Q: The target is a head-to-tail stopper protein, and the binder is a nanobody.

Target sequence: MNAADAIAAAWFVWPVSVQRHAGEGPYEPAFDPAVTVLGKITTKRKLVKAADGSEVISEARVSMHVNTLTIPVGSLVTFPPEFGGRTAVVLAEQRHDDGNGLTPNFYSIDLT

Starting nanobody: QVQLVESGGGLVQAGGSLRLSCAASGSIGFIAEMGWYRQAPGKQRELVATITSDGTINYADSVKGRFTISRDNAKNTVYLQMNSLKPEDTAVYYCRHLILRGRLGYDYWGQGTQVTVSS

Predicted complex (target, then binder):
């Protein structure tokens, strides 16, 4: 079990439902079917830079295994009941992977 | 700009029923989720019921079987039918819409409507 797997087993325990943004029609977005991803949920307001370059306030962050399939900006994420059960939109996503194991590797998304 | 207007709250005896409505107006984009939340004095706001754009419905355990969420897409309106009301349902009920414009998400909340259930 590598370091990323050990971190995931210890820290990423909360199930979130993820509907990945799959494209845009002229009238409405399209989404993949919902899947469950395990993560660490942090409910802390912070200023983040959205994909269009604007500054927006993020209400939550989910950190996940570094090899998590990309969750694009505009994807929908539903929190478990312990965190209020609301659905939020991905504002930004970041993959921290230094390839050498000197720092923790993980994947994170910032949410409305 | 989107405005949410709630109605249907009030005082009711235990065992009674109320129907809440929340109508959205303004420049409405794609509504990804509509929902109802409530907050009793001294408690955190909690989810009551949600309905997503694909029709998926979720209820808090405490209201399953008693409350029914529905929507009228033509009117951008969400409803909460509350039956078999109990004193513990007493709270301010808030309507929420999650609206998407492109890849950007926006939360809109109503002002809240008081529901009081007397024993």
């Amino acid at each position: 079990m590598n370091a990323a797997d050990a971190i995931a087993a210890a820290w990423f325990v909360w199930p979130v439902s993820v509907q990945r943004h799959a494209g845009e029609g002229p009238y409405e977005p399209a989404f993949d079917p919902a899947v469950t991803v395990l993560g660490k949920i942090t409910t802390k307001r912070k200023l983040v830079k959205a994909a269009d370059g604007s500054e927006v306030i993020s209400e939550a962050r989910v950190s996940m295994h570094v090899n998590t399939l990309t969750i694009p900006v505009g994807s929908l994420v539903t929190f478990p009941p312990e965190f209020g059960g609301r659905t939020a939109v991905v504002l930004a996503e970041q993959r921290h992977d230094d390839g050498n194991g000197l720092t923790p590797n993980f994947y994170s998304i910032d949410l409305t | 700009q989107v405005q949410l207007v709630e109605s249907g709250g009030g005082l009711v005896q235990a065992g009674g029923s109320l129907r809440l409505s929340c109508a959205a107006s303004g420049s409405i984009g794609f509504i990804a989720e509509m929902g109802w939340y409530r907050q009793a004095p001294g408690k955190q706001r909690e989810l009551v019921a949600t309905i997503t754009s694909d029709g998926t419905i979720n209820y808090a355990d405490s209201v399953k079987g008693r409350f029914t969420i529905s929507r009228d897409n033509a009117k951008n309106t969400v409803y909460l039918q509350m039956n078999s009301l109990k004193p513990e349902d007493t709270a301010v009920y808030y309507c929420r819409h999650l609206i998407l414009r492109g890849r950007l998400g926006y939360d809109y909340w109503g002002q809240g409507t008081q529901v009081t259930v007397s024993s």

How does the starting design sit?

A: All structures and binding effects described here are computed, not measured. Numbering runs sequentially along each chain, without an antibody scheme.

In the binder's CDR1, F30 lies against target E28 and P29, A32 meets target L76, and E33 hydrogen-bonds to target T87. Framework L47 rests on target G85. In CDR3, R96 bonds to the backbone of target T87, L98 covers target T87 through V89, L100 touches target F31, L76 and V89, and R103 reaches target H21, V73 and G74.

Q: What does the binder change L104→R do in CDR3?

A: It is predicted to improve binding. Leucine only grazes target D52, whereas the positively charged arginine forms a salt bridge with it. That pairing probably outweighs binder L100 losing contact with target F31. This mutant becomes the working design, the reference for what follows.

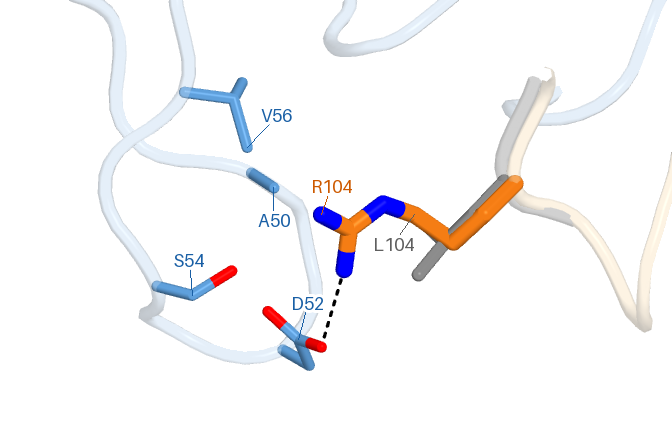
L104→R is shown with the old side chain gray, the new one orange, and target A50, D52, S54 and V56 blue. The close-ups each come from a single predicted structure, whose polar contacts are dashed; the description keeps to bonds found in a majority of the models.

Q: What about R96→Q, also in CDR3?

A: Binding is predicted to be severely impaired, so R96 stays. Arginine sits near the like-charged target R86, which looks unfavorable, but it also bonds to the backbone of target T87. With the shorter, neutral glutamine, no reliable pose emerges, suggesting that this bond matters more than the repulsion.

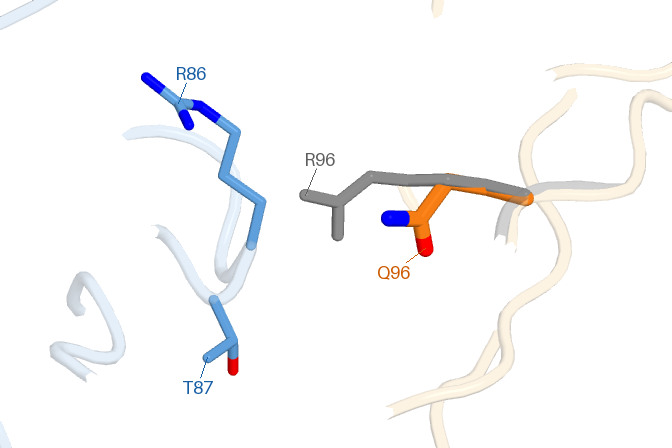
R96→Q is laid onto the earlier design's pose beside target R86 and T87.

Q: How does R103→K fare in the same loop?

A: It is expected to reduce affinity sharply and is dropped. Arginine lies against target H21, V73 and G74 and hydrogen-bonds to the V73 backbone, while the lysine mutant cannot be placed with confidence. Positive charge alone apparently cannot replace arginine's flat, hydrogen-donating tip.

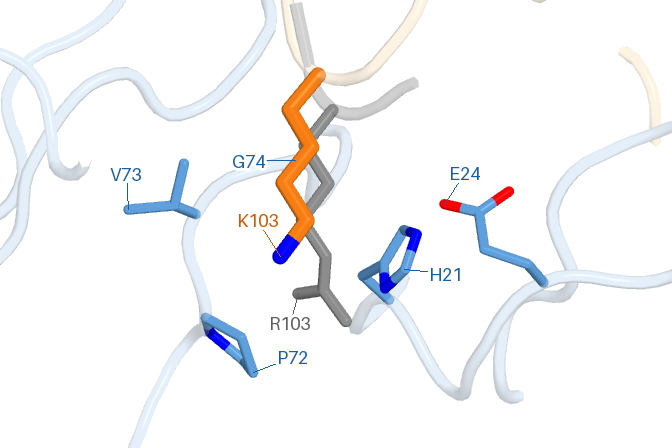
R103→K appears with target H21, E24, P72, V73 and G74.

Q: And A32→V in CDR1?

A: This change is predicted to impair binding, so the working design stands. Both side chains touch target L76, but binder F30 loses a contact it makes with target F31 in the working design. Branched valine may nudge the loop out of position.

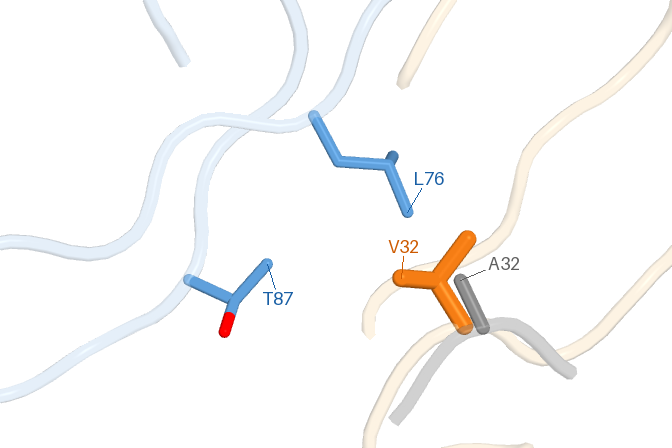
A32→V is drawn beside target L76 and T87.

Q: What happens with R103→I in CDR3?

A: Affinity is expected to be greatly reduced, and arginine remains. Isoleucine still touches target V73 and G74, but gives up target H21 and the backbone hydrogen bond, which its side chain cannot make. Binder F30 also loses target F31, while binder L100 trades target V89 for F31. Taken with lysine, this suggests the position needs arginine's combination of reach, shape and hydrogen bonding.

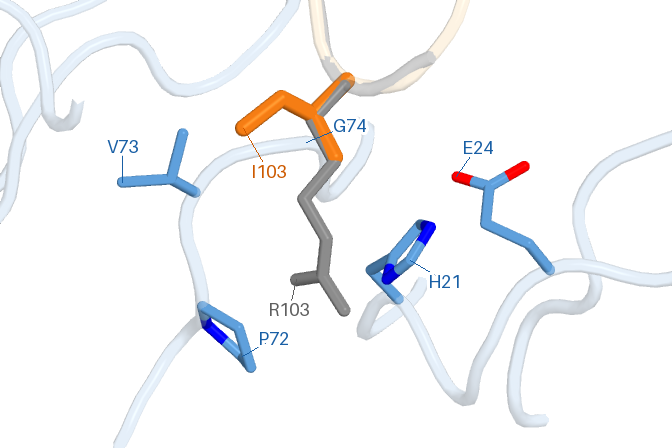
R103→I is shown among target H21, E24, P72, V73 and G74.

Q: What does F30→L do in CDR1?

A: It is predicted to impair binding badly and is not kept. The phenylalanine ring spans target E28, P29 and F31, whereas leucine merely brushes P29. The pose shifts, separating binder A32, L47 and L100 from target L76, G85 and V89, respectively. The broad ring seems to help seat the whole nanobody.

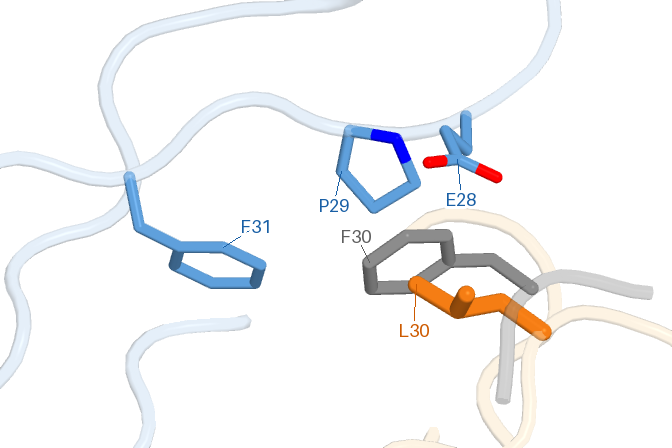
F30→L appears against target E28, P29 and F31.

Q: How about A32→P, nearby?

A: Proline is expected to enhance affinity and joins the working design. It touches target L76 as alanine does, and binder L100 gains contact with target P29. Since valine also touches L76 yet fares worse, the benefit may come from proline constraining the loop rather than from added bulk.

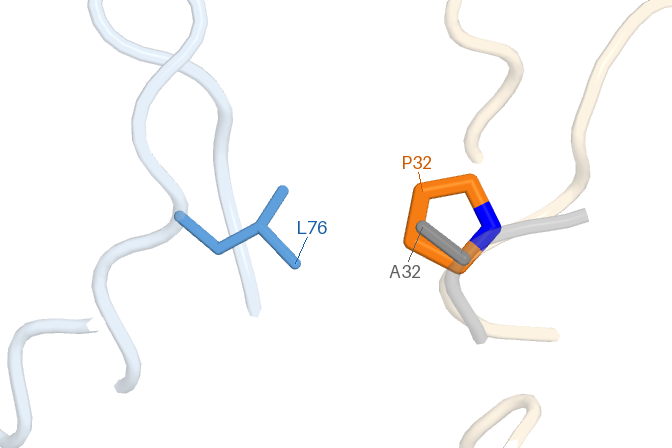
A32→P is drawn with target L76.

Q: And N58→S in CDR2?

A: Predicted binding is essentially unchanged. Neither side chain makes a lasting contact with the target, and N58 stays.

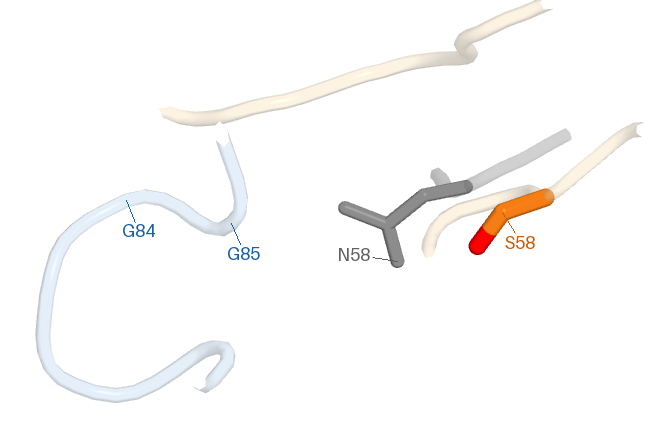
N58→S is shown with target G84 and G85.

Q: What comes of F30→Y in CDR1?

A: Expected affinity stays about level, so F30 remains. Tyrosine covers target E28, P29 and F31 just as phenylalanine does. Set beside the leucine result, this suggests that the aromatic ring matters and the hydroxyl adds little.

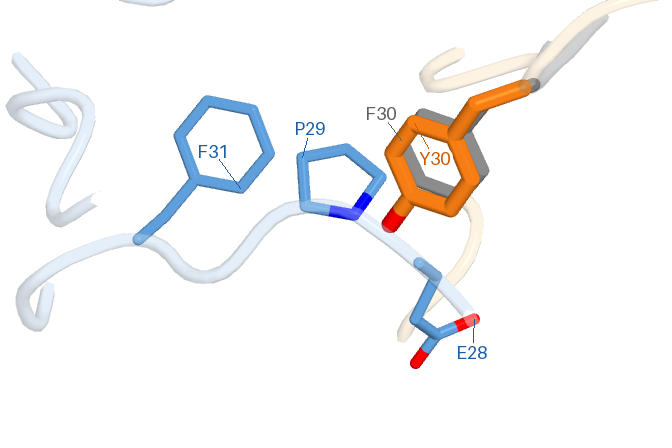
F30→Y appears beside target E28, P29 and F31.

Q: What about R104→L, restoring the original CDR3 residue?

A: The reversal is predicted to impair binding, so R104 is kept. In the working design, arginine has both the salt bridge to target D52 and a hydrogen bond to target S54. Leucine makes neither and hardly reaches D52, supporting the idea that this polar patch suits a positive partner.

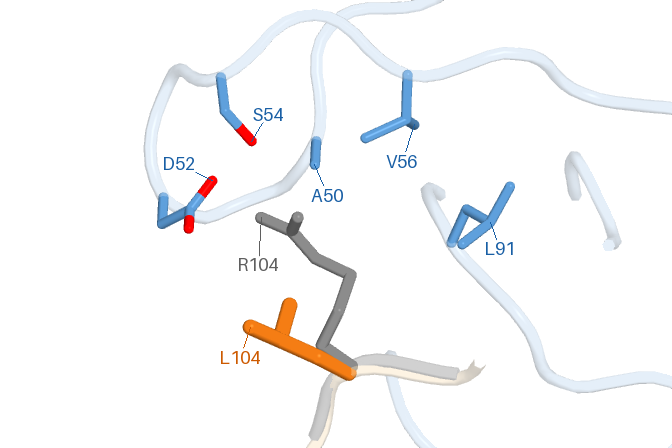
R104→L is drawn with target A50, D52, S54, V56 and L91.

Q: How does E33→N fare in CDR1?

A: It is expected to reduce affinity substantially and is set aside. Glutamate rests against target T87 and hydrogen-bonds to both its side chain and its backbone. Asparagine keeps the packing and the side-chain bond but misses the backbone. Shorter reach is a likely cause, though the lost charge could contribute.

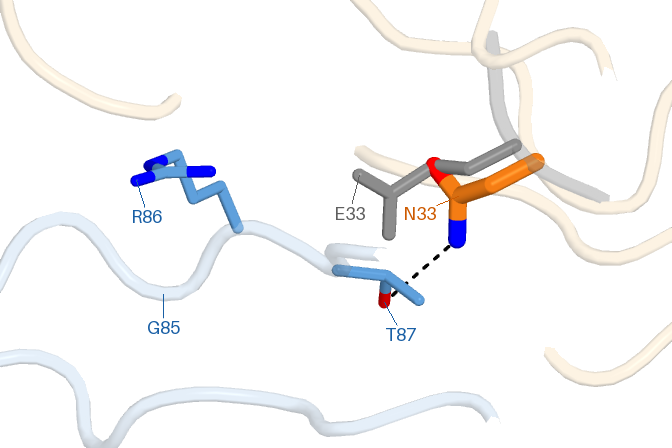
E33→N is shown near target G85, R86 and T87.

Q: And E33→T?

A: Binding is predicted to be heavily impaired here too, and E33 stays. In place of glutamate's hold on target T87, there is no dependable pose. Threonine can form hydrogen bonds, but it is probably too short to reproduce that arrangement.

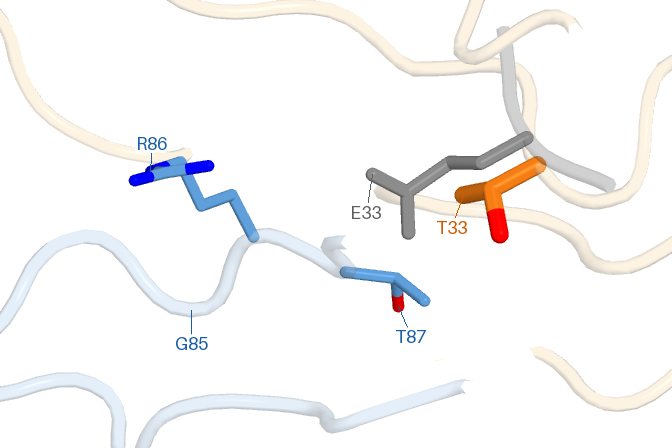
E33→T appears with target G85, R86 and T87.

Q: What does D107→N do in CDR3?

A: This mutant is predicted to improve binding and becomes the working design. Aspartate only skims target T112, while the similarly sized asparagine settles against it. Removing a negative charge near target E59 may allow the closer approach.

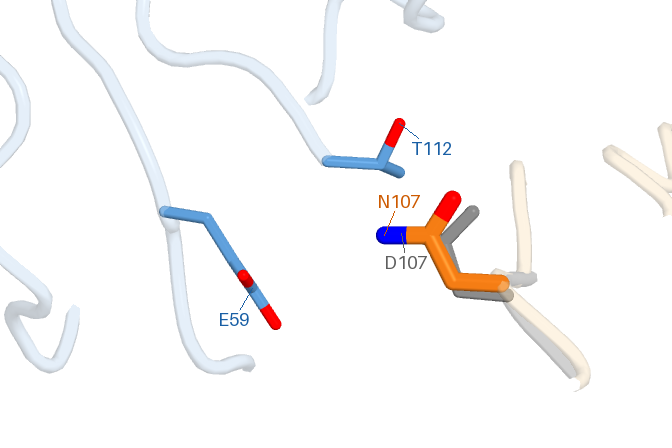
D107→N is drawn beside target E59 and T112.

Q: How about L100→F in that loop?

A: Phenylalanine is expected to reduce affinity drastically, so leucine stays. Leucine fits against target P29, F31 and V89, whereas the mutant has no trustworthy pose. Both residues are hydrophobic, so the larger, rigid ring may simply not fit.

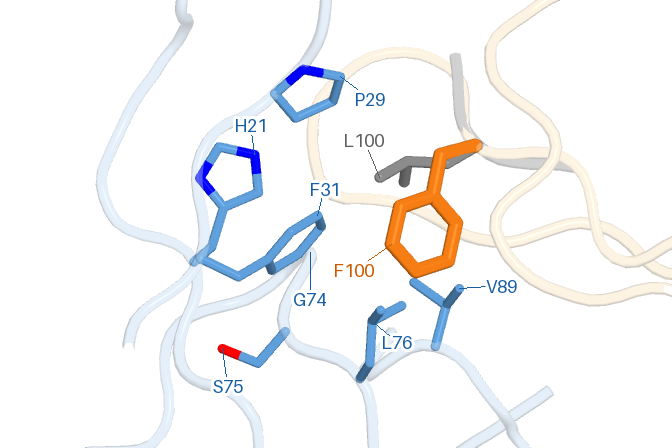
L100→F is laid onto the earlier design's pose among target residues including P29, F31, L76 and V89.

Q: What happens with E33→P in CDR1?

A: It is predicted to impair binding severely and is discarded. No convincing pose is found. Proline's side chain cannot make glutamate's hydrogen bonds to target T87, a plausible cause, and it may also distort the loop.

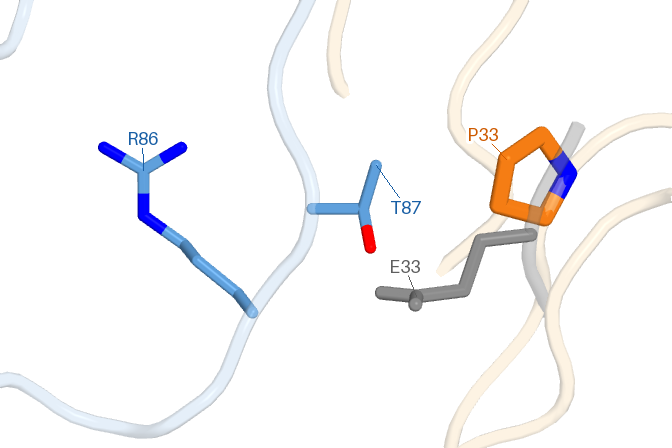
E33→P is laid onto the earlier design's pose next to target R86 and T87.

Q: And R101→K in CDR3?

A: It is expected to leave affinity much the same. Neither arginine nor lysine engages the target consistently here, and R101 is retained.

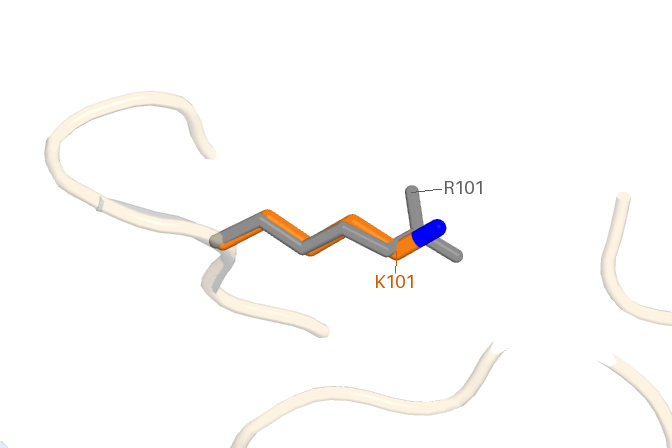
R101→K is shown with no target residue close enough to be drawn.

Q: Which design comes out best overall?

A: The one carrying L104→R, A32→P and D107→N. Together these changes are expected to enhance affinity greatly over the start, and the interface is modelled with confidence.

Final nanobody: QVQLVESGGGLVQAGGSLRLSCAASGSIGFIPEMGWYRQAPGKQRELVATITSDGTINYADSVKGRFTISRDNAKNTVYLQMNSLKPEDTAVYYCRHLILRGRRGYNYWGQGTQVTVSS

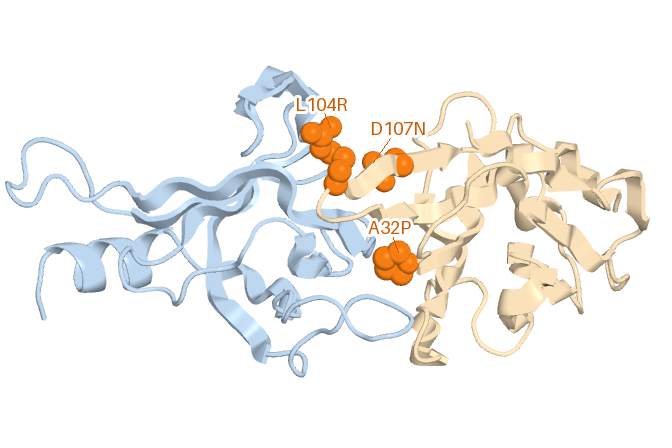
The final complex shows the target in pale blue and the binder in pale orange, with side chains that differ from the start as orange spheres.

Q: What does this target want from a binder?

A: The predictions favor long polar side chains that reach its backbone: binder E33 and R96 at target T87, and binder R103 at target V73. They also favor an aromatic ring at binder position 30 over target E28, P29 and F31, proline at 32 against target L76, and leucine at 100 against target P29, F31 and V89. Binder L47 and L98 add packing, though no mutant tests them.

At binder position 104, arginine is preferred, pairing with target D52, bonding to S54 and resting on V56. At binder position 107, neutral asparagine suits target T112.

The predictions argue against shortening binder E33, R96 or R103, even when lysine preserves the charge at 103. They also disfavor losing the ring at 30, introducing one at 100, or placing valine at 32.